Nanobody substitutions against a Streptosporangium STAS domain protein

A glutamate on a helix, flanked by hydrophobic side chains, sat at the centre of this nanobody's site on a STAS domain-containing protein from Streptosporangium. Every structure and every gain or loss in binding described here was computed, and none was checked experimentally.

Target: MAIRPEQRSPRPPPAARPDAPVPDVPLQLSHALRIIPLQRPGGLRVSGEIDRTTRKPWEQALEELVVVGRDMHLELSDLTFIDVRGTWLLAEAAYSLPTGKKVVLHHPPYCLRSVLALIGSFPSPIEVET

Starting nanobody: EVQLLESGGGLVQPGGSLRLSCAASGFTISDYSMSWVRQAPGKGPEWVSGIVSILQFKYYADSVKGRFTISRDNSKNTLYLQMNSLRAEDTAVYYCARLDLSFRGPTPDYRGQGTLVTVSS

This is the structural model for those sequences.
Amino acid sequence: MAIRPEQRSPRPPPAARPDAPVPDVPLQLSHALRIIPLQRPGGLRVSGEIDRTTRKPWEQALEELVVVGRDMHLELSDLTFIDVRGTWLLAEAAYSLPTGKKVVLHHPPYCLRSVLALIGSFPSPIEVET
Amino acid sequence: EVQLLESGGGLVQPGGSLRLSCAASGFTISDYSMSWVRQAPGKGPEWVSGIVSILQFKYYADSVKGRFTISRDNSKNTLYLQMNSLRAEDTAVYYCARLDLSFRGPTPDYRGQGTLVTVSS
């Protein structure tokens, strides 16, 4: 198999800059996180990335977990990234659950597991399913 | 503007049924967590039931579990409360509320005018 060389792209020409307004809201960032409700067991499937640009919908879903106040299951096999702040929000939500209720993580990415281990959430309302 | 218009209250005998409706305008009801709150004469407000927007779970006060059912019809932008097996202690003004959520729990940001339910022999 021949290795395809990386083509060196020239910078876009400066004459192609029209007088367009500065974009305020990057639409692709609002589509970078998908949260889908699950049944049996109840919870969420979370896909994409959790960072500064997707933090608000993540936090809103976690606030609902706390309001519902039951054991909740998070399917994370398609979560490709979560930052430290996103992980801290998950921990805060889990600790806000009623006594004896927990969040069960399915297929958590390494970045999530690493931060959870560092913040010392044992005995924890967060459980990793094996 | 955001408006919530409750209807369907009335006088009913114990063991009877009513369905309350809450027509929402100025926002899409499926985008928000919604609840029913009631206030009996001389008492503070009480959470009755709610439905969360992302998880789509329904929750109920222990006093109404098994008797009341919350639902919504997104095509009509309307929230419902089906109340069965009504008891005298269910007598109250019932409010539809849109919720602002935090880790400390729900806070209504808008509510309707209320609809009176009287359960009496």
């Amino acid at each position: 198999m021949a290795i395809r060389p990386e083509q060196r792209s020239p910078r876009p020409p400066p004459a192609a800059r029209p007088d367009a307004p500065v974009p305020d809201v990057p639409l692709q960032l609002s589509h970078a996180l998908r949260i889908i409700p699950l049944q049996r067991p109840g919870g969420l499937r979370v896909s994409g990335e959790i960072d500064r640009t997707t933090r608000k919908p993540w936090e809103q879903a976690l606030e609902e977990l706390v309001v519902v106040g039951r054991d909740m299951h998070l399917e994370l096999s398609d979560l490709t990234f979560i930052d430290v702040r996103g992980t801290w929000l998950l921990a805060e939500a889990a600790y806000s659950l009623p006594t004896g209720k927990k969040v069960v993580l399915h297929h958590p990415p390494y970045c999530l597991r690493s931060v959870l281990a560092l913040i010392g959430s044992f005995p924890s309302p967060i459980e990793v399913e094996t | 503007e955001v408006q919530l218009l409750e209807s369907g209250g009335g006088l009913v005998q114990p063991g009877g049924s009513l369905r309350l409706s809450c027509a929402a305008s100025g926002f899409t009801i499926s985008d928000y967590s919604m609840s029913w709150v009631r206030q009996a004469p001389g008492k503070g407000p009480e959470w009755v039931s709610g439905i969360v927007s992302i998880l789509q779970f329904k929750y109920y006060a222990d006093s109404v579990k098994g008797r009341f059912t919350i639902s919504r019809d997104n095509s009509k932008n309307t929230l419902y409360l089906q109340m069965n097996s009504l008891r005298a202690e269910d007598t109250a003004v019932y409010y539809c509320a849109r919720l602002d959520l935090s880790f400390r729990g729900p806070t209504p940001d808008y509510r309707g005018q209320g609809t009176l339910v009287t359960v009496s022999s």

Numbering runs sequentially along each chain, without an antibody scheme. The glutamate, target E64, was hydrogen-bonded by the binder's S33 in CDR1 and S53, I54 and L55 in CDR2, while CDR3 lay against the same helix and reached toward target L89, E92 and A93. Each round modified the current lead, initially this starting design.

1. The binder received V52→G in CDR2 and S102→N in CDR3. V52 had rested against target E64 and V68, while S102 only grazed E63. The variant scored far below the starting design and could not be placed reliably on the target. Glycine probably removed packing and loosened the loop, although the two substitutions were not separated.

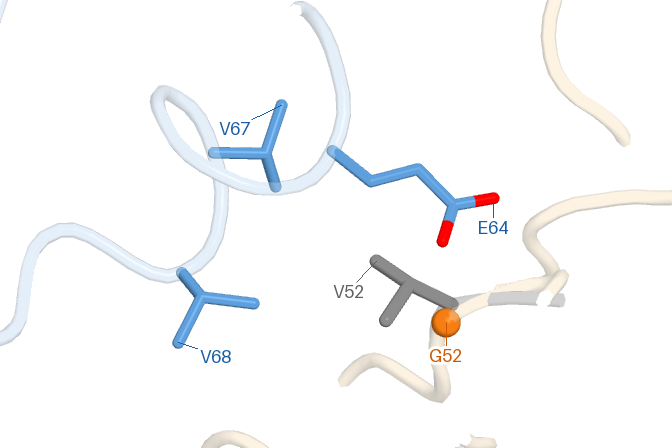
V52→G overlaid on the earlier pose, with the old side chain gray, the new residue orange and target E64, V67 and V68 blue. These views use one predicted model apiece and draw its polar contacts as dashes; the text follows the consensus of the predictions, so the two can differ.

2. F57→T replaced a CDR2 ring that lay against target G42, V68, R70 and M72. Predicted binding was greatly reduced, and no convincing complex emerged. Threonine was probably too short and polar to cover that patch.

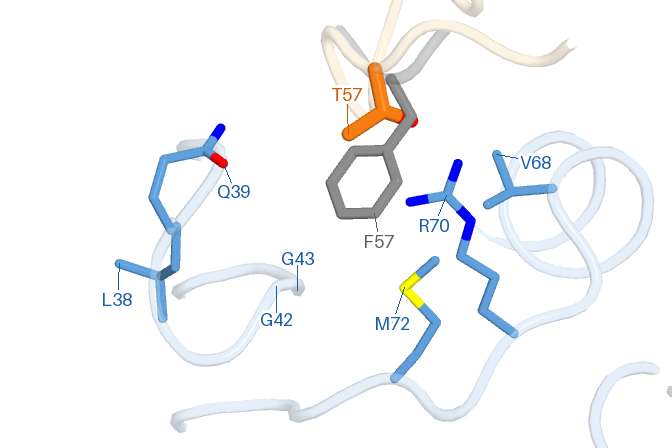
F57→T on the earlier pose, near target G42, V68, R70 and M72.

3. This round paired K58→T in CDR2 with F103→L in CDR3. K58 had brushed target R70, and F103 had sat among the helical residues L62, E63, V66, L89, E92 and A93. The result was a far better predicted binder and became the current lead. In a shifted pose, T58 formed a backbone hydrogen bond with target R70, and L103 formed one with S96 while still touching L62, E63, E92 and A93. Binder F57 gained target P37 and G43, and binder S33 lost its bond to E64. The smaller leucine may have let the loops settle differently, but this round alone could not apportion the credit.

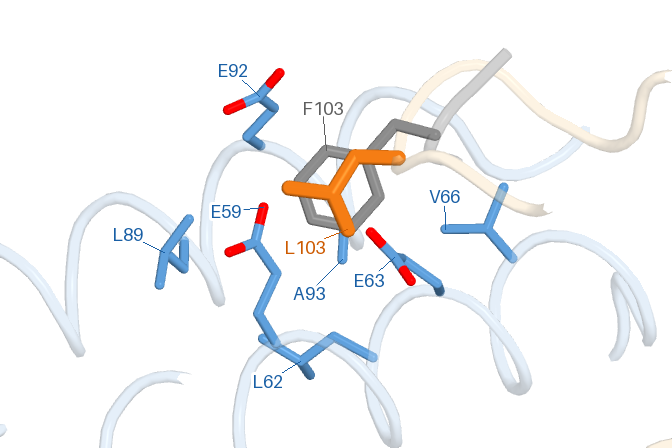
F103→L among target L62, E63, V66, L89, E92 and A93.

4. G105→W put a large ring at a CDR3 position that had only skimmed target V66. It scored far below the current lead, with no dependable pose. Tryptophan may have lacked room, or the loop may have needed glycine's backbone freedom.

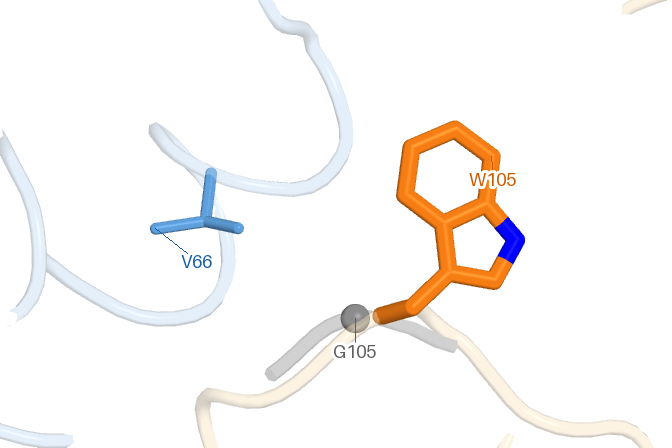
G105→W on the earlier pose, beside target V66.

5. S53→Y changed the CDR2 serine that bonded to target E64 through both backbone and side chain. Predicted binding was sharply reduced, and the binder's placement became uncertain. Tyrosine also carries a hydroxyl, but presumably held it too far out to reach the carboxylate as serine had.

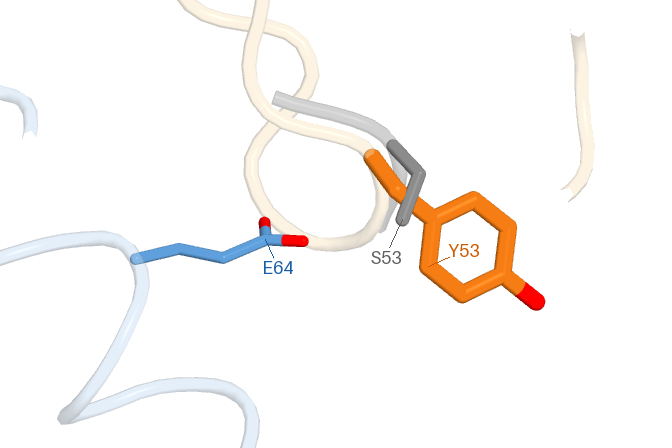
S53→Y on the earlier pose, beside target E64.

6. Y59→L in CDR2 came with L103→Y in CDR3. Y59 had covered target V67 and V68, while L103 had contacted L62, E63, E92, A93 and S96. This was a much poorer predicted binder, lacking a trustworthy pose. Leucine may have covered the valines less well, or tyrosine may have crowded the space between the helices.

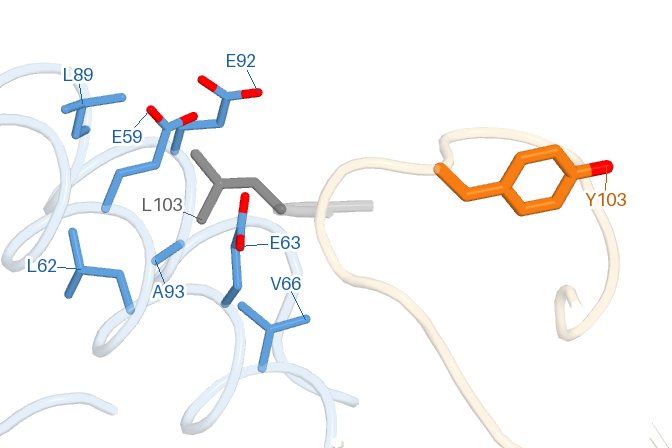
L103→Y on the earlier pose, among target L62, E63, E92 and A93.

7. L55→I in CDR2 was combined with G105→R in CDR3. L55 had nestled against target L44, A61, E64 and L65, with a backbone bond to E64, and G105 had lain at the edge of V66. The pair scored far below the current lead, and the model settled on no clear arrangement. Isoleucine's branching near the backbone could have spoiled the fit, as could adding a side chain at 105.

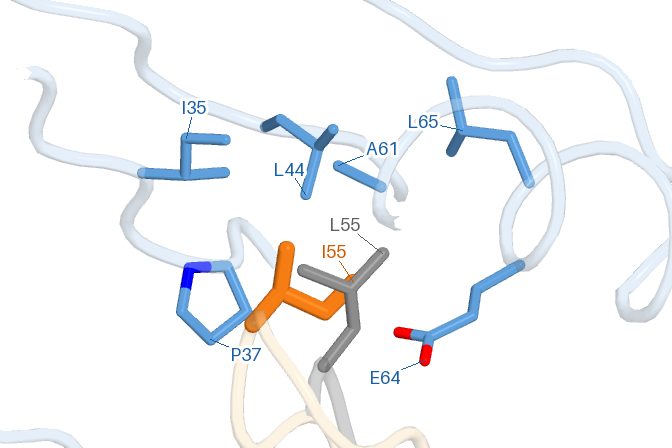
L55→I among target L44, A61, E64 and L65.

8. S53→Y returned alongside Y59→V, altering CDR2's hydrogen bonding to target E64 and its contact with V67 and V68. Predicted binding was heavily reduced, leaving no interpretable interface. Since S53→Y had done as much alone, the round said little about valine at 59.

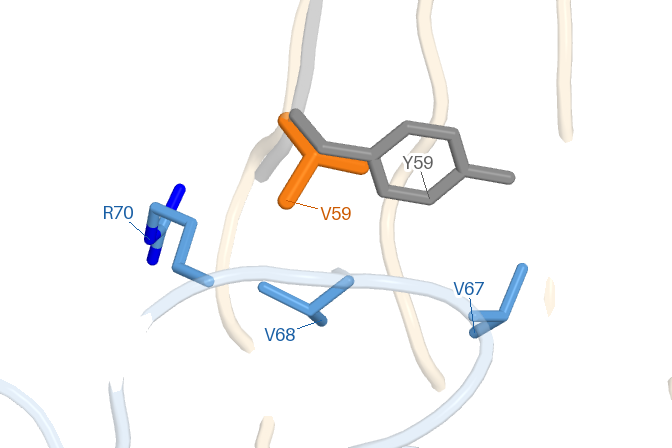
Y59→V on the earlier pose, near target V67, V68 and R70.

9. L55→F and F57→Y enlarged two CDR2 side chains. L55 had touched target L44, A61, E64 and L65, and F57 had touched P37, Q39, G43 and V68. The variant was a far poorer predicted binder and could not be positioned with confidence. A ring at 55 may have been too bulky, or the added hydroxyl at 57 costly to bury.

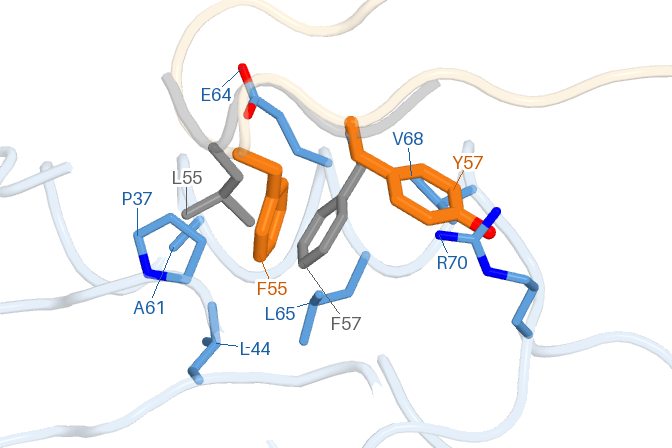
L55→F and F57→Y on the earlier pose, near target P37, L44, L65 and V68.

10. V52→H exchanged the CDR2 valine lying against target E64 and V68 for a larger, polar ring. It scored far below the current lead and yielded no reliable complex. Together with the less clear-cut glycine result, this suggested that the position suited a compact hydrophobic residue.

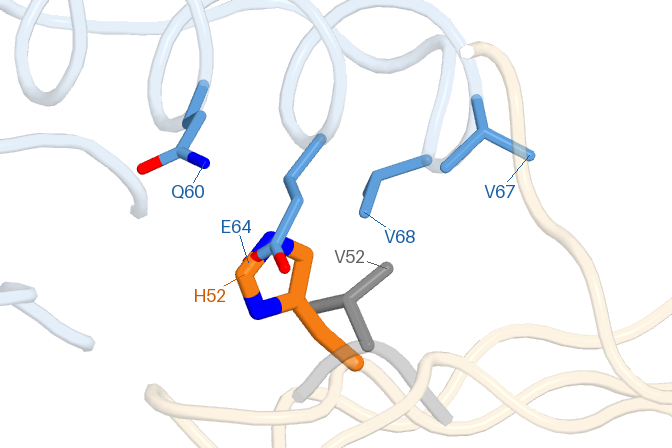
V52→H on the earlier pose, near target Q60, E64, V67 and V68.

11. I54→M in CDR2 accompanied L101→K in CDR3. I54 had leaned on target Q60 and E64, and L101 on E63, E64 and V67. Predicted binding was strongly reduced. The pose moved, with M54 touching Q60 and A61 and keeping its backbone bond to E64, while K101 scarcely reached E63. Binder T58 also lost its bond to target R70. Despite the nearby glutamates, lysine's charge apparently did not make up for leucine's packing, though methionine may have contributed to the drop.

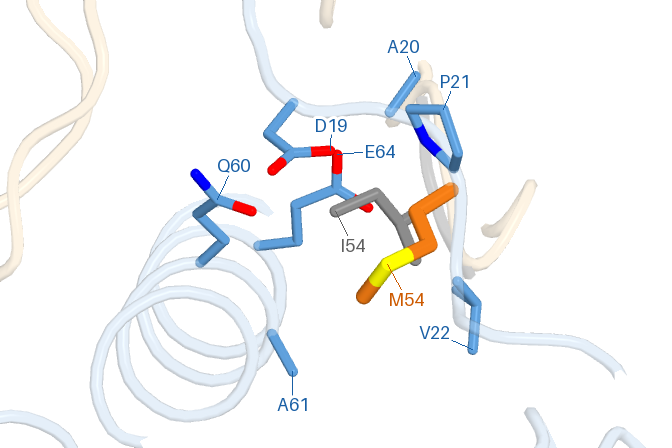
I54→M with the old binder laid onto the new pose, near target Q60, A61 and E64.

12. P108→I replaced a CDR3 proline that had no consistent contact with the target. The variant scored above the current lead and took its place. I108 made no lasting contact either, but binder L103 gained target L89 and binder F57 lost G43. The contacts did not clearly explain the gain, which may have come from a change in loop shape.

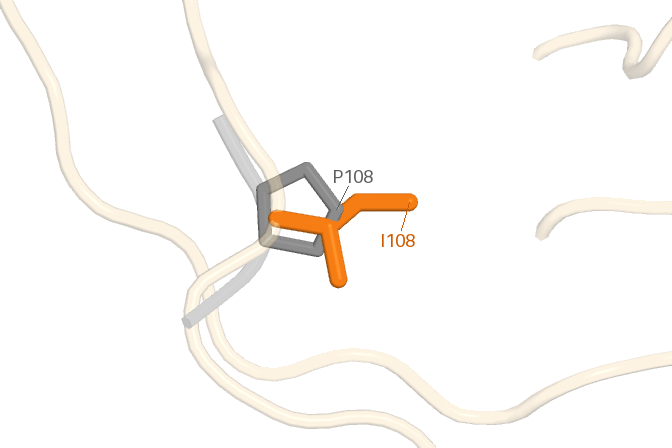
P108→I, with no target residue close enough to be drawn.

13. S53→E in CDR2 was tried with P106→L in CDR3. The serine had bonded to target E64, and the proline had rested on V67. This made a much poorer predicted binder, with no well-defined pose. Glutamate, like tyrosine, was probably too long for position 53, and could also have repelled E64. Losing proline's rigidity may have mattered too.

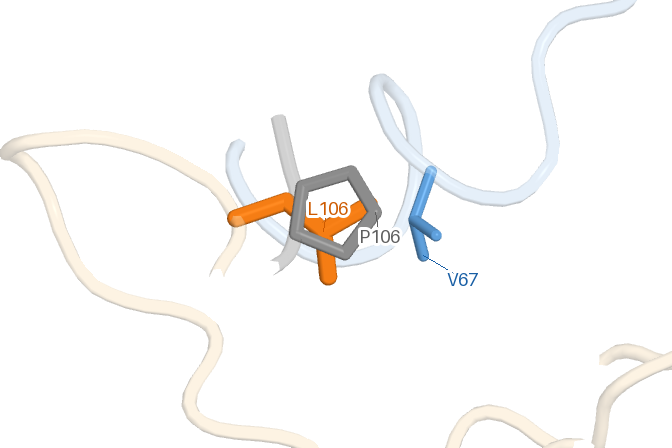
P106→L on the earlier pose, beside target V67.

14. L103→F restored the original CDR3 ring where leucine had contacted target L62, E63, L89, E92 and A93 and bonded to S96. Predicted binding was reduced by a wide margin. Phenylalanine kept that packing and added V66, but the S96 bond disappeared and the pose shifted. CDR2 gained some contacts, yet binder L55, F57 and Y59 lost target A61, P37 and V68, respectively. This single substitution supported a role for leucine in round 3, and suggested that a ring here displaced the rest of the interface.

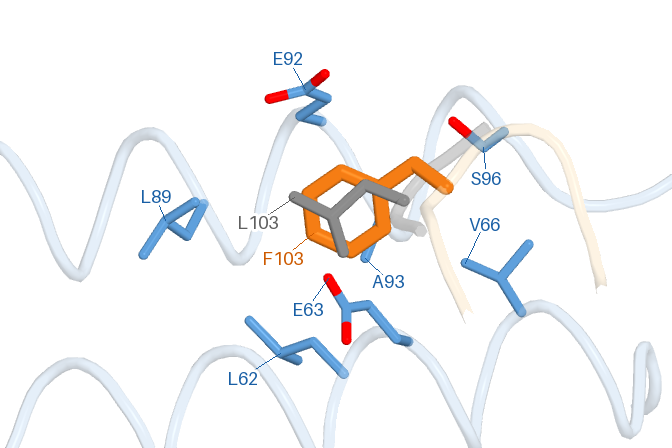
L103→F among target L62, V66, L89, A93 and S96.

15. L101→F changed the CDR3 leucine lying across target E63, E64 and V67. It scored far below the current lead, and no credible pose was found. Hydrophobicity alone seemed insufficient here, with leucine's size and shape probably fitting the helix surface better.

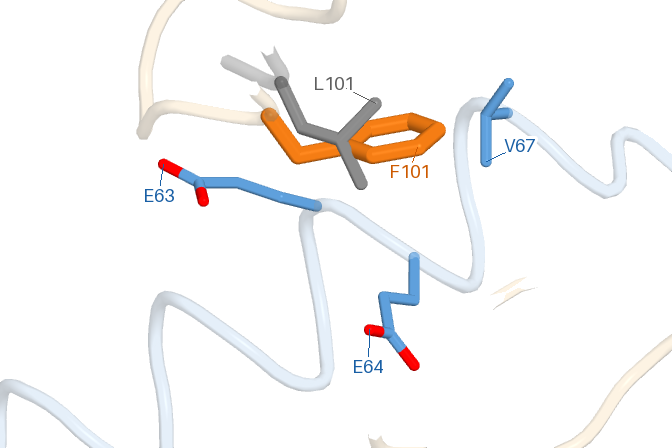
L101→F on the earlier pose, near target E63, E64 and V67.

The best design overall came from round 12 and carried K58→T, F103→L and P108→I. It was a far better predicted binder than the start, with a confidently modelled interface.

Final nanobody: EVQLLESGGGLVQPGGSLRLSCAASGFTISDYSMSWVRQAPGKGPEWVSGIVSILQFTYYADSVKGRFTISRDNSKNTLYLQMNSLRAEDTAVYYCARLDLSLRGPTIDYRGQGTLVTVSS

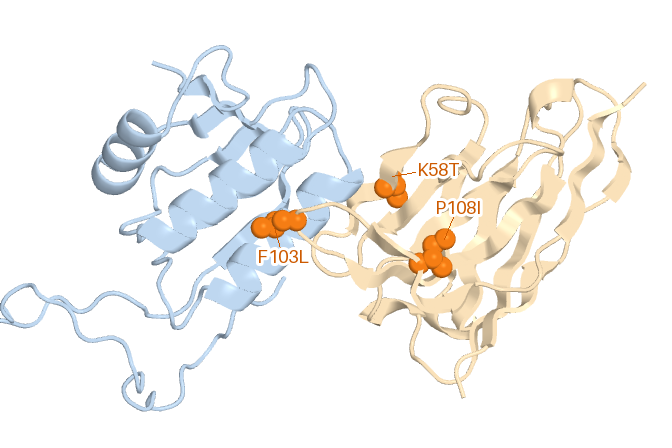
The final complex, with the target pale blue, the binder pale orange and side chains that differ from the start as orange spheres.

For this target, the predictions favored a CDR2 that held target E64 through a small serine at 53 and backbone hydrogen bonds from positions 53 to 55. Around it they favored closely fitted nonpolar packing: compact V52, L55 against target L44 and L65, and aromatic F57 against P37 and V68. Binder Y59 covered target V67 and V68, and T58 bonded to R70, although positions 55, 58 and 59 were never varied alone. In CDR3, they favored leucine at both 101 and 103, glycine at 105 and isoleucine over proline at 108. The choices to avoid, on these predictions, were large or acidic residues at 53, histidine at 52, a small polar residue at 57, bulk at 105, aromatic rings at 101 or 103, and probably lysine at 101.